The starting design is a nanobody that rests its three CDR loops against a helical face of the target, an Arc-like DNA binding domain-containing protein from Pseudomonadaceae. All structures and outcomes here come from computation, not measurement.

Target sequence: MTTATKRKPAVRKAAHEDEKFVVRFPKGLRPQIAEAAKQAHRSMNAEIIIRMGRTLELEDEVFRLQRVIDQLLAANDEPSRSTGRPVQEIHA

Starting nanobody, numbered sequentially along the chain: QVQLVETGGGLVQPGGSLRLSCTASGFTSTIFYGTWYRQAPGKQRELVAVIILRSGITNYTDSVRGRFTISRDNTKNMVYLQMNSLKPEDTAVYYCNVEHNTSWGQGTQVTVSS

Structure prediction before any mutation:
Amino acid sequence: MTTATKRKPAVRKAAHEDEKFVVRFPKGLRPQIAEAAKQAHRSMNAEIIIRMGRTLELEDEVFRLQRVIDQLLAANDEPSRSTGRPVQEIHA
Amino acid sequence: QVQLVETGGGLVQPGGSLRLSCTASGFTSTIFYGTWYRQAPGKQRELVAVIILRSGITNYTDSVRGRFTISRDNTKNMVYLQMNSLKPEDTAVYYCNVEHNTSWGQGTQVTVSS
């Protein structure tokens, strides 16, 4: 008699067809995410989904804005604006 | 000064349906996700559904999965919650939110009773 079957339904999602992956957090990170989730009144699972989804869209937006900047700078292709020094004292 | 206005709540019999609407205005930055929460009497507020606005990816708490559908209309800055097969346990004030906004609207009352 094996009793191995008790671990099958650790997931209580009513047998949903979700994509699953086990994440192993380094020490210290899980409590930070748990606190963020608590402050937002949601589960850690929801918190991770929101942050990952948001981050992917943020990366796309940053890329798009960088291309707009590059296009604007190319339209103002004026090397004489550069006095041989980068910005500021950053600019000294 | 993000403003959130929830509408569409009401009294409905078990098994019935309601469609909630959320209008978000007054934001100064891009909004990447929207959420619906609910709060039953004597309970803490809980997330019900989330949508990632550009991709359309959604997620739901287990108790509503398969019965509720979150959606959006980015042209009108609106987020919706279609609630089907309603149960007495779904009775709560429903609130929408966007991003990390910390202010809540008035919410809309949903009451499911026979």
């Amino acid at each position: 008699m094996t009793t191995a079957t008790k671990r099958k339904p650790a997931v209580r999602k009513a047998a949903h067809e979700d994509e699953k992956f086990v994440v192993r957090f380094p020490k210290g990170l899980r409590p930070q995410i748990a606190e963020a989730a608590k402050q937002a009144h949601r589960s850690m699972n929801a918190e991770i989904i929101i942050r990952m989804g948001r981050t992917l869209e943020l990366e796309d937006e940053v890329f798009r804005l960088q291309r707009v900047i590059d296009q604007l700078l190319a339209a103002n292709d004026e090397p004489s604006r550069s006095t041989g020094r980068p910005v500021q004292e950053i600019h000294a | 000064q993000v403003q959130l206005v929830e509408t569409g709540g009401g009294l409905v019999q078990p098994g019935g349906s309601l469609r909630l609407s959320c209008t978000a205005s007054g934001f100064t930055s891009t909004i990447f996700y929207g959420t619906w929460y609910r709060q039953a009497p004597g309970k803490q507020r809980e997330l019900v559904a989330v949508i990632i606005l550009r991709s359309g990816i959604t997620n739901y708490t287990d108790s509503v999965r398969g019965r509720f559908t979150i959606s959006r209309d980015n042209t009108k800055n609106m987020v919706y919650l279609q609630m089907n097969s309603l149960k007495p346990e779904d009775t709560a004030v429903y609130y929408c939110n966007v991003e990390h906004n910390t202010s809540w609207g008035q919410g809309t009352q949903v009451t499911v009773s026979s």

The binder's Phe32, Tyr33 and Glu99 gather around target Arg54. Its CDR2 lies along target Ile49, Ile50, Gly53 and Glu57, while framework residues Tyr37 and Leu47 hold the target's Ala40–Arg42 stretch. Each design is compared with the parent, the best so far. Both chains have an Arg54, so watch whose is meant.

## Glycine at 99

Would we regret ordering p.Glu99Gly? Probably; predicted binding gets worse. In CDR3, Glu99 packs against target Arg54 and forms a salt bridge with it. Glycine can do neither, and no reliable pose emerges.

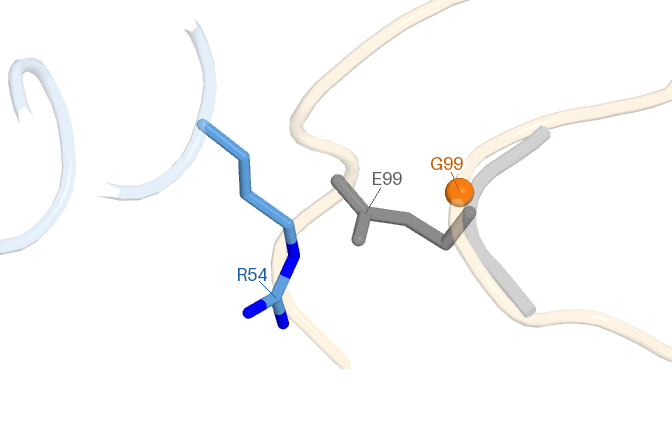
Here p.Glu99Gly is overlaid on the parent's pose by target Arg54, with the old side chain gray, the new orange and the target blue. In every panel, a dashed line is a polar contact in that particular model; the text follows the consensus of the predictions, so the two can differ.

## Tyrosine at 35

Should p.Thr35Tyr go into affinity maturation? No; it seems to undermine predicted binding. Thr35 in CDR1 only grazes target Arg42 and Ile50. A ring may be too bulky here, though the variant's placement is too uncertain to tell.

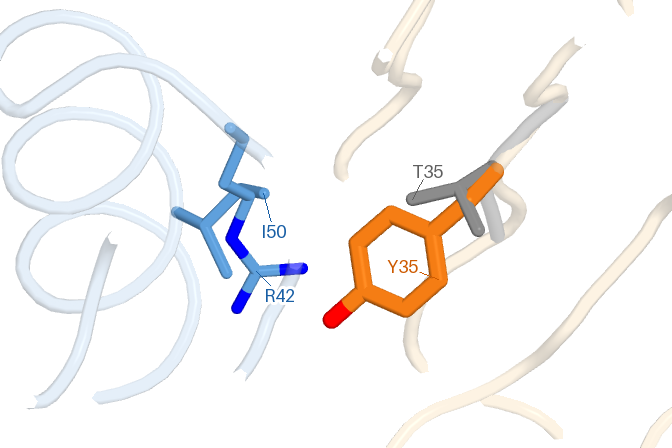
The p.Thr35Tyr variant is overlaid on the parent's pose near target Arg42 and Ile50.

## Phenylalanine at 52

Does p.Ile52Phe improve on the parent? Yes, predicted binding improves, and this becomes the parent. Ile52 in CDR2 lies against target Gly53 and Glu57, whereas the ring covers Ile49, Ile50 and Gly53. Glycine leaves room on a helix, and the flanking isoleucines plausibly reward a broad hydrophobic side chain. Binder Asn59 loses target Ile49, but binder Ser55 gains a hydrogen bond to Glu57. Binder Arg54 now packs on target Glu61, though it also nears the like-charged Arg64.

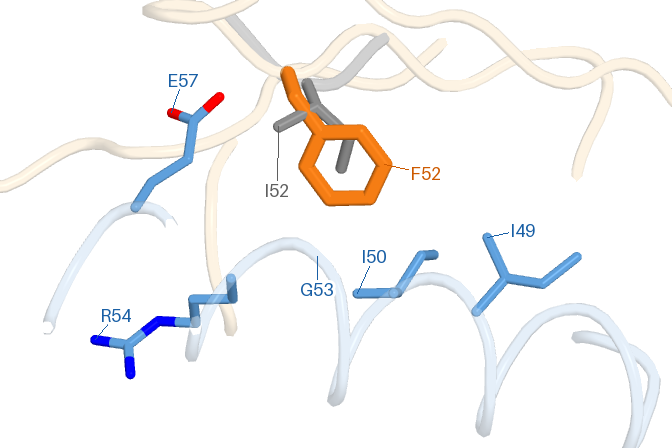
The p.Ile52Phe site appears with target Ile49, Ile50, Gly53, Arg54 and Glu57.

## Positions 33 and 54

Do p.Tyr33Asn and p.Arg54Tyr together improve, impair or maintain binding? They are predicted to impair it severely. In the parent, Tyr33 packs on target Ile50 and Arg54, and binder Arg54 forms a salt bridge with target Glu61. The pair removes both that ring and that charge, leaving no dependable pose. We cannot divide the blame.

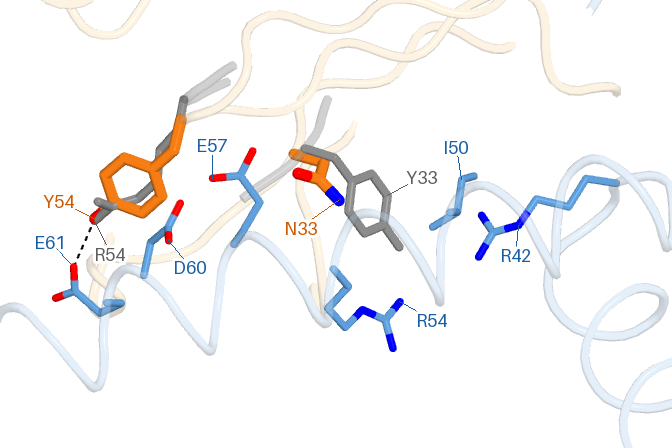
Mutations p.Tyr33Asn and p.Arg54Tyr appear with target Ile50, Arg54, Glu57 and Glu61.

## Serine at 30

What would you anticipate from p.Thr30Ser? Essentially no change in predicted binding. Thr30 in CDR1 has no lasting contact and serine merely brushes target Glu61, so the parent stays.

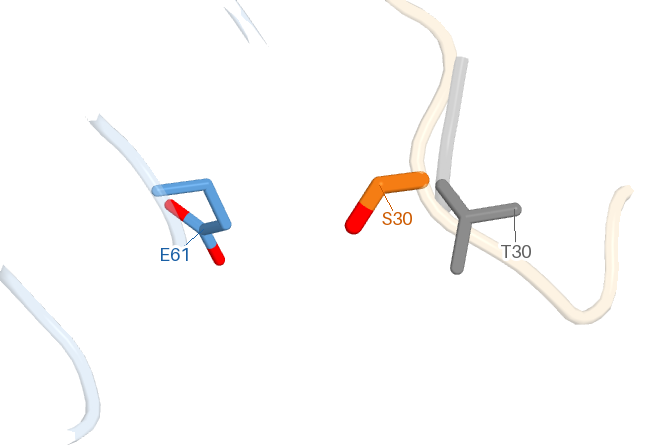
The p.Thr30Ser site is shown beside target Glu61.

## Threonine at 50

Is p.Val50Thr an order we would regret? Not really; computed binding is about the same. These similarly shaped CDR2 side chains both pack on target Ile50. We keep valine.

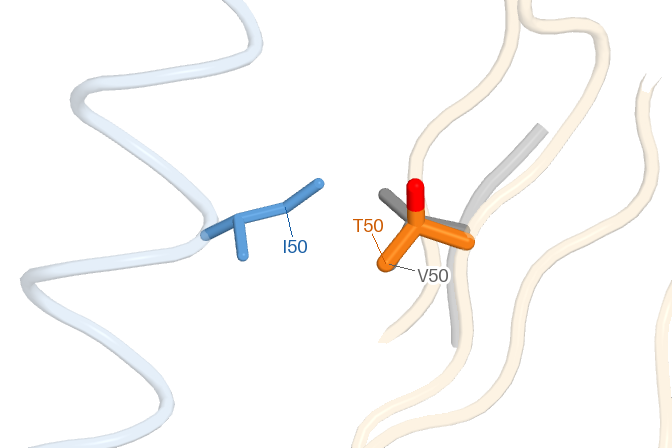
The p.Val50Thr site is shown against target Ile50.

## Aspartate at 100

Does p.His100Asp belong in a maturation round? Yes; it seems to boost predicted binding, and we carry it forward. His100 in CDR3 has no steady partner, but aspartate forms a salt bridge with target Arg42. An idle position now complements a positive charge, which probably explains the gain.

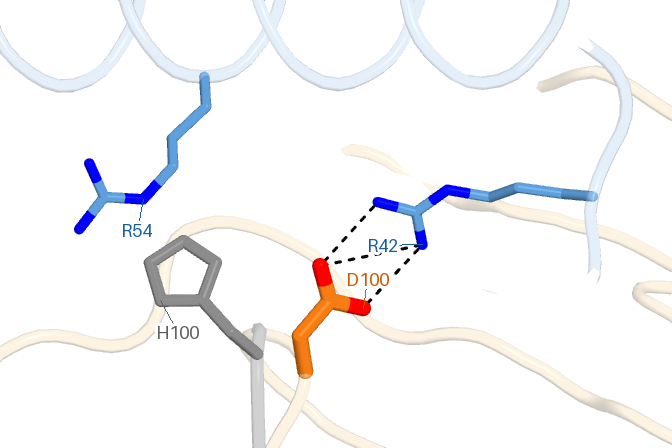
The p.His100Asp site appears with target Arg42 and Arg54.

## Serine at 30, on this parent

Does p.Thr30Ser bind better than the current parent? No, predicted binding is on a par. Threonine skims target Glu61, and serine hydrogen-bonds to it. At the rim, such a bond may be worth little more than one to water. Thr30 stays.

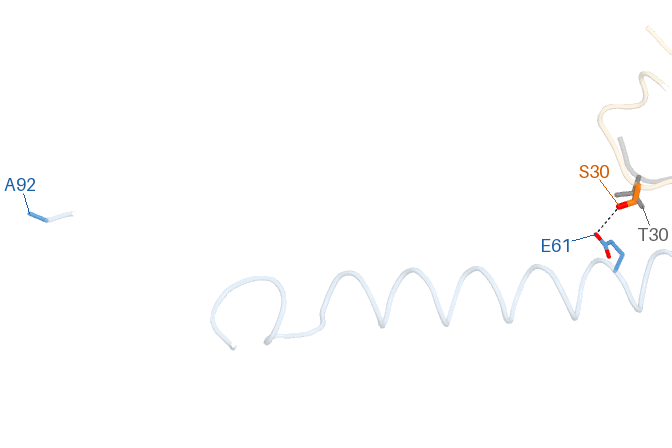
Here p.Thr30Ser is drawn with target Glu61 and Ala92.

## Glycine at 33

Will p.Tyr33Gly improve, impair or maintain binding? The prediction is a large impairment. Glycine gives up the ring's packing on target Ile50 and Arg54, and neighbouring binder Phe32 loses that arginine too. The ring at 33 seems to support the contacts around it.

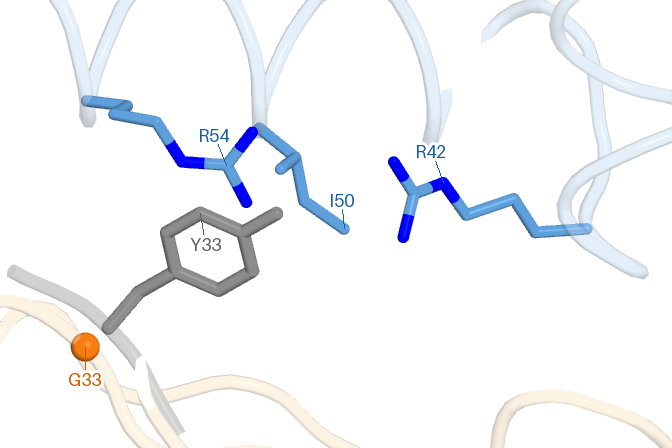
The p.Tyr33Gly site appears with target Arg42, Ile50 and Arg54.

## Positions 33 and 55

What would you expect from p.Tyr33Phe with p.Ser55Arg? A predicted improvement, and both enter the parent. Phe33 keeps tyrosine's packing on target Ile50 and Arg54. In CDR2, Arg55 trades serine's side-chain hydrogen bond to target Glu57 for packing on Leu56 and a salt bridge with Asp60, while the backbone bond to Glu57 survives. Binder Phe52 also reaches target Arg54. The new charge pair is an attractive explanation, but neither mutation is tested alone.

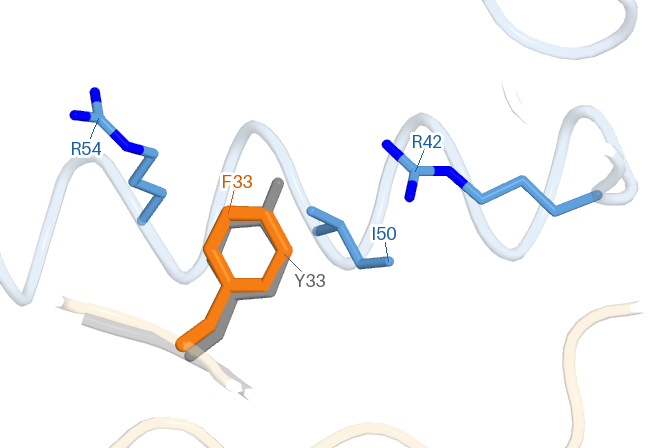
The p.Tyr33Phe mutation is shown with target Arg42, Ile50 and Arg54.

## Arginine at 99

Would ordering p.Glu99Arg be cause for regret? Very probably; predicted binding gets far worse. The salt bridge to target Arg54 disappears, the new arginine finds no stable partner, and binder Phe32 and Phe52 both lose that target residue. Taken with the glycine result, this suggests that the acid holds target Arg54 among the rings, while a positive charge repels it.

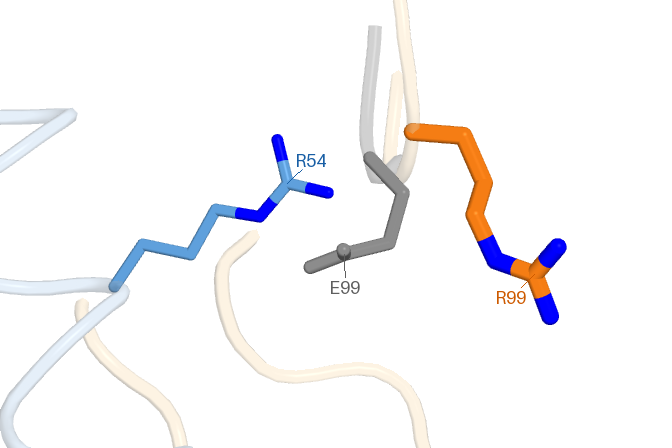
The p.Glu99Arg site is shown by target Arg54.

## Arginine at 32

Should we take p.Phe32Arg into maturation? No; it sharply undermines modelled binding. Phe32 in CDR1 spans target Arg54, Glu57, Leu58 and Glu61, but arginine keeps only Glu57 and Leu58, with no salt bridge despite the nearby acids. Binder Phe52 and Glu99 also lose target Arg54. Again, these contacts appear to depend on one another.

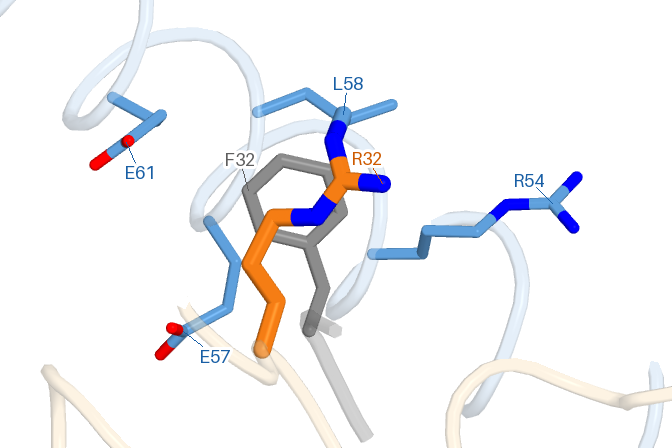
The p.Phe32Arg site appears with target Arg54, Glu57, Leu58 and Glu61.

## Isoleucine at 50

Is the p.Val50Ile version better than the parent? No, computed binding is comparable. Isoleucine packs on target Ile50 as valine does. A distant salt bridge between binder Arg65 and target Asp18, also present in the starting design, returns without evident benefit. Valine remains.

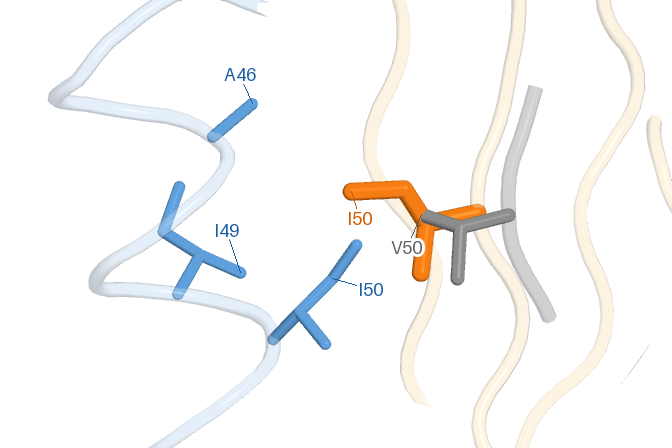
The p.Val50Ile site appears with target Ala46, Ile49 and Ile50.

## Isoleucine at 55

Does p.Arg55Ile strengthen, weaken or maintain binding? It is predicted to weaken it. Isoleucine keeps the packing on target Leu56 and the backbone bond to Glu57, and also packs on that glutamate. It cannot pair with target Asp60, however, and hydrophobic contact apparently fails to compensate.

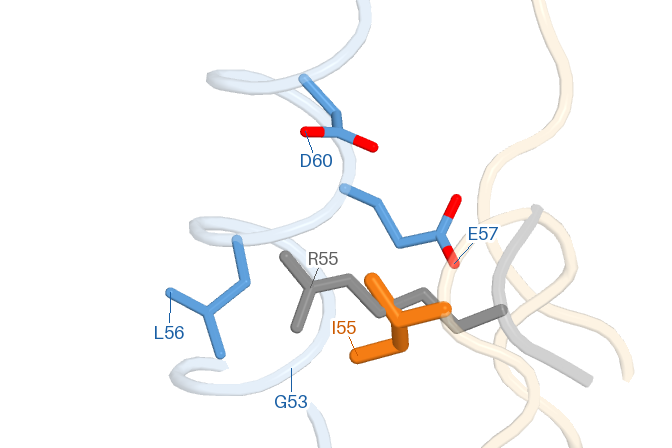
The p.Arg55Ile site appears with target Gly53, Leu56, Glu57 and Asp60.

## Asparagine at 55

What do you anticipate for p.Arg55Asn? A decline in predicted binding. Short and neutral, asparagine retains only the backbone bond to target Glu57, and binder Phe52 slips from target Arg54 and Glu57. Both replacements for Arg55 forfeit target Asp60, suggesting that charge and reach matter here.

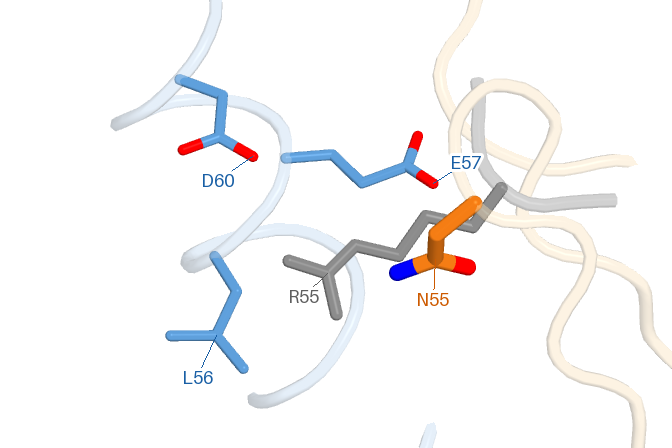
The p.Arg55Asn site appears with target Leu56, Glu57 and Asp60.

## Positions 33 and 53

Would we regret ordering p.Phe33Trp with p.Leu53Arg? Very likely; predicted binding falls steeply. Tryptophan still packs on target Ile50 and Arg54. In CDR2, Leu53 hardly meets target Glu57, whereas Arg53 makes a backbone hydrogen bond to it, and binder Arg54 gains a bond to the backbone of target Asp60. Yet binder Phe32 and Glu99 lose their packing on target Arg54, and Phe52 loses Ile49. A larger ring may crowd its neighbours, but either mutation could be responsible.

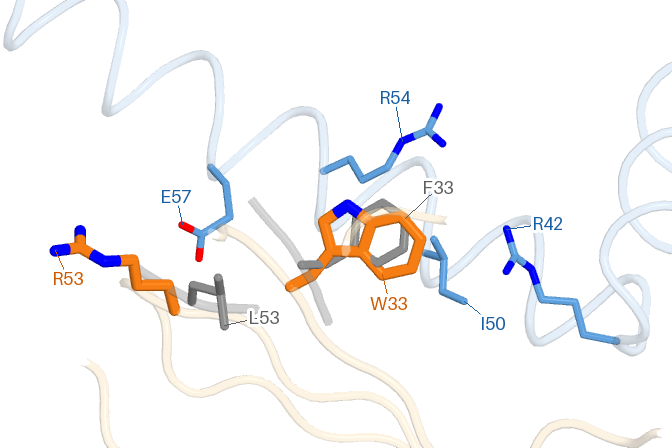
Mutations p.Phe33Trp and p.Leu53Arg appear with target Arg42, Ile50, Arg54 and Glu57.

## What the target wants

The best design carries p.Tyr33Phe, p.Ile52Phe, p.Ser55Arg and p.His100Asp. It is predicted to bind far better than the start, with a confidently modelled interface.

Final sequence: QVQLVETGGGLVQPGGSLRLSCTASGFTSTIFFGTWYRQAPGKQRELVAVIFLRRGITNYTDSVRGRFTISRDNTKNMVYLQMNSLKPEDTAVYYCNVEDNTSWGQGTQVTVSS

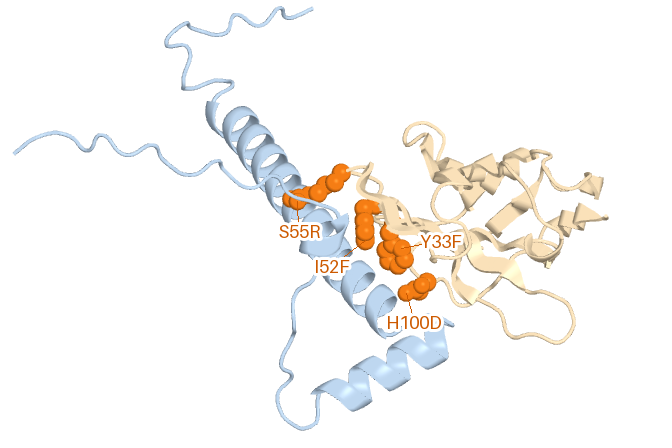
The final complex shows the target in pale blue, the binder in pale orange and the changed side chains as orange spheres.

The predictions favor aromatic rings at binder positions 32, 33 and 52, covering the helix from target Ile49 to Glu61 and surrounding its Arg54. They favor matched charges around that core: binder Glu99 for target Arg54, Asp100 for target Arg42, and Arg55 for target Asp60. Binder Arg54 pairs with target Glu61, and framework Tyr37, Arg45 and Leu47 hold the target's His41 region, though none of these is tested alone.

Binder position 50 accepts valine, threonine or isoleucine, and position 30 takes serine or threonine. The predictions argue against tyrosine at 35, neutral replacements at 55 and glycine at 99. Above all, they warn against removing the rings at 32 or 33 or reversing the charge at 99, changes that disturb the cluster around target Arg54.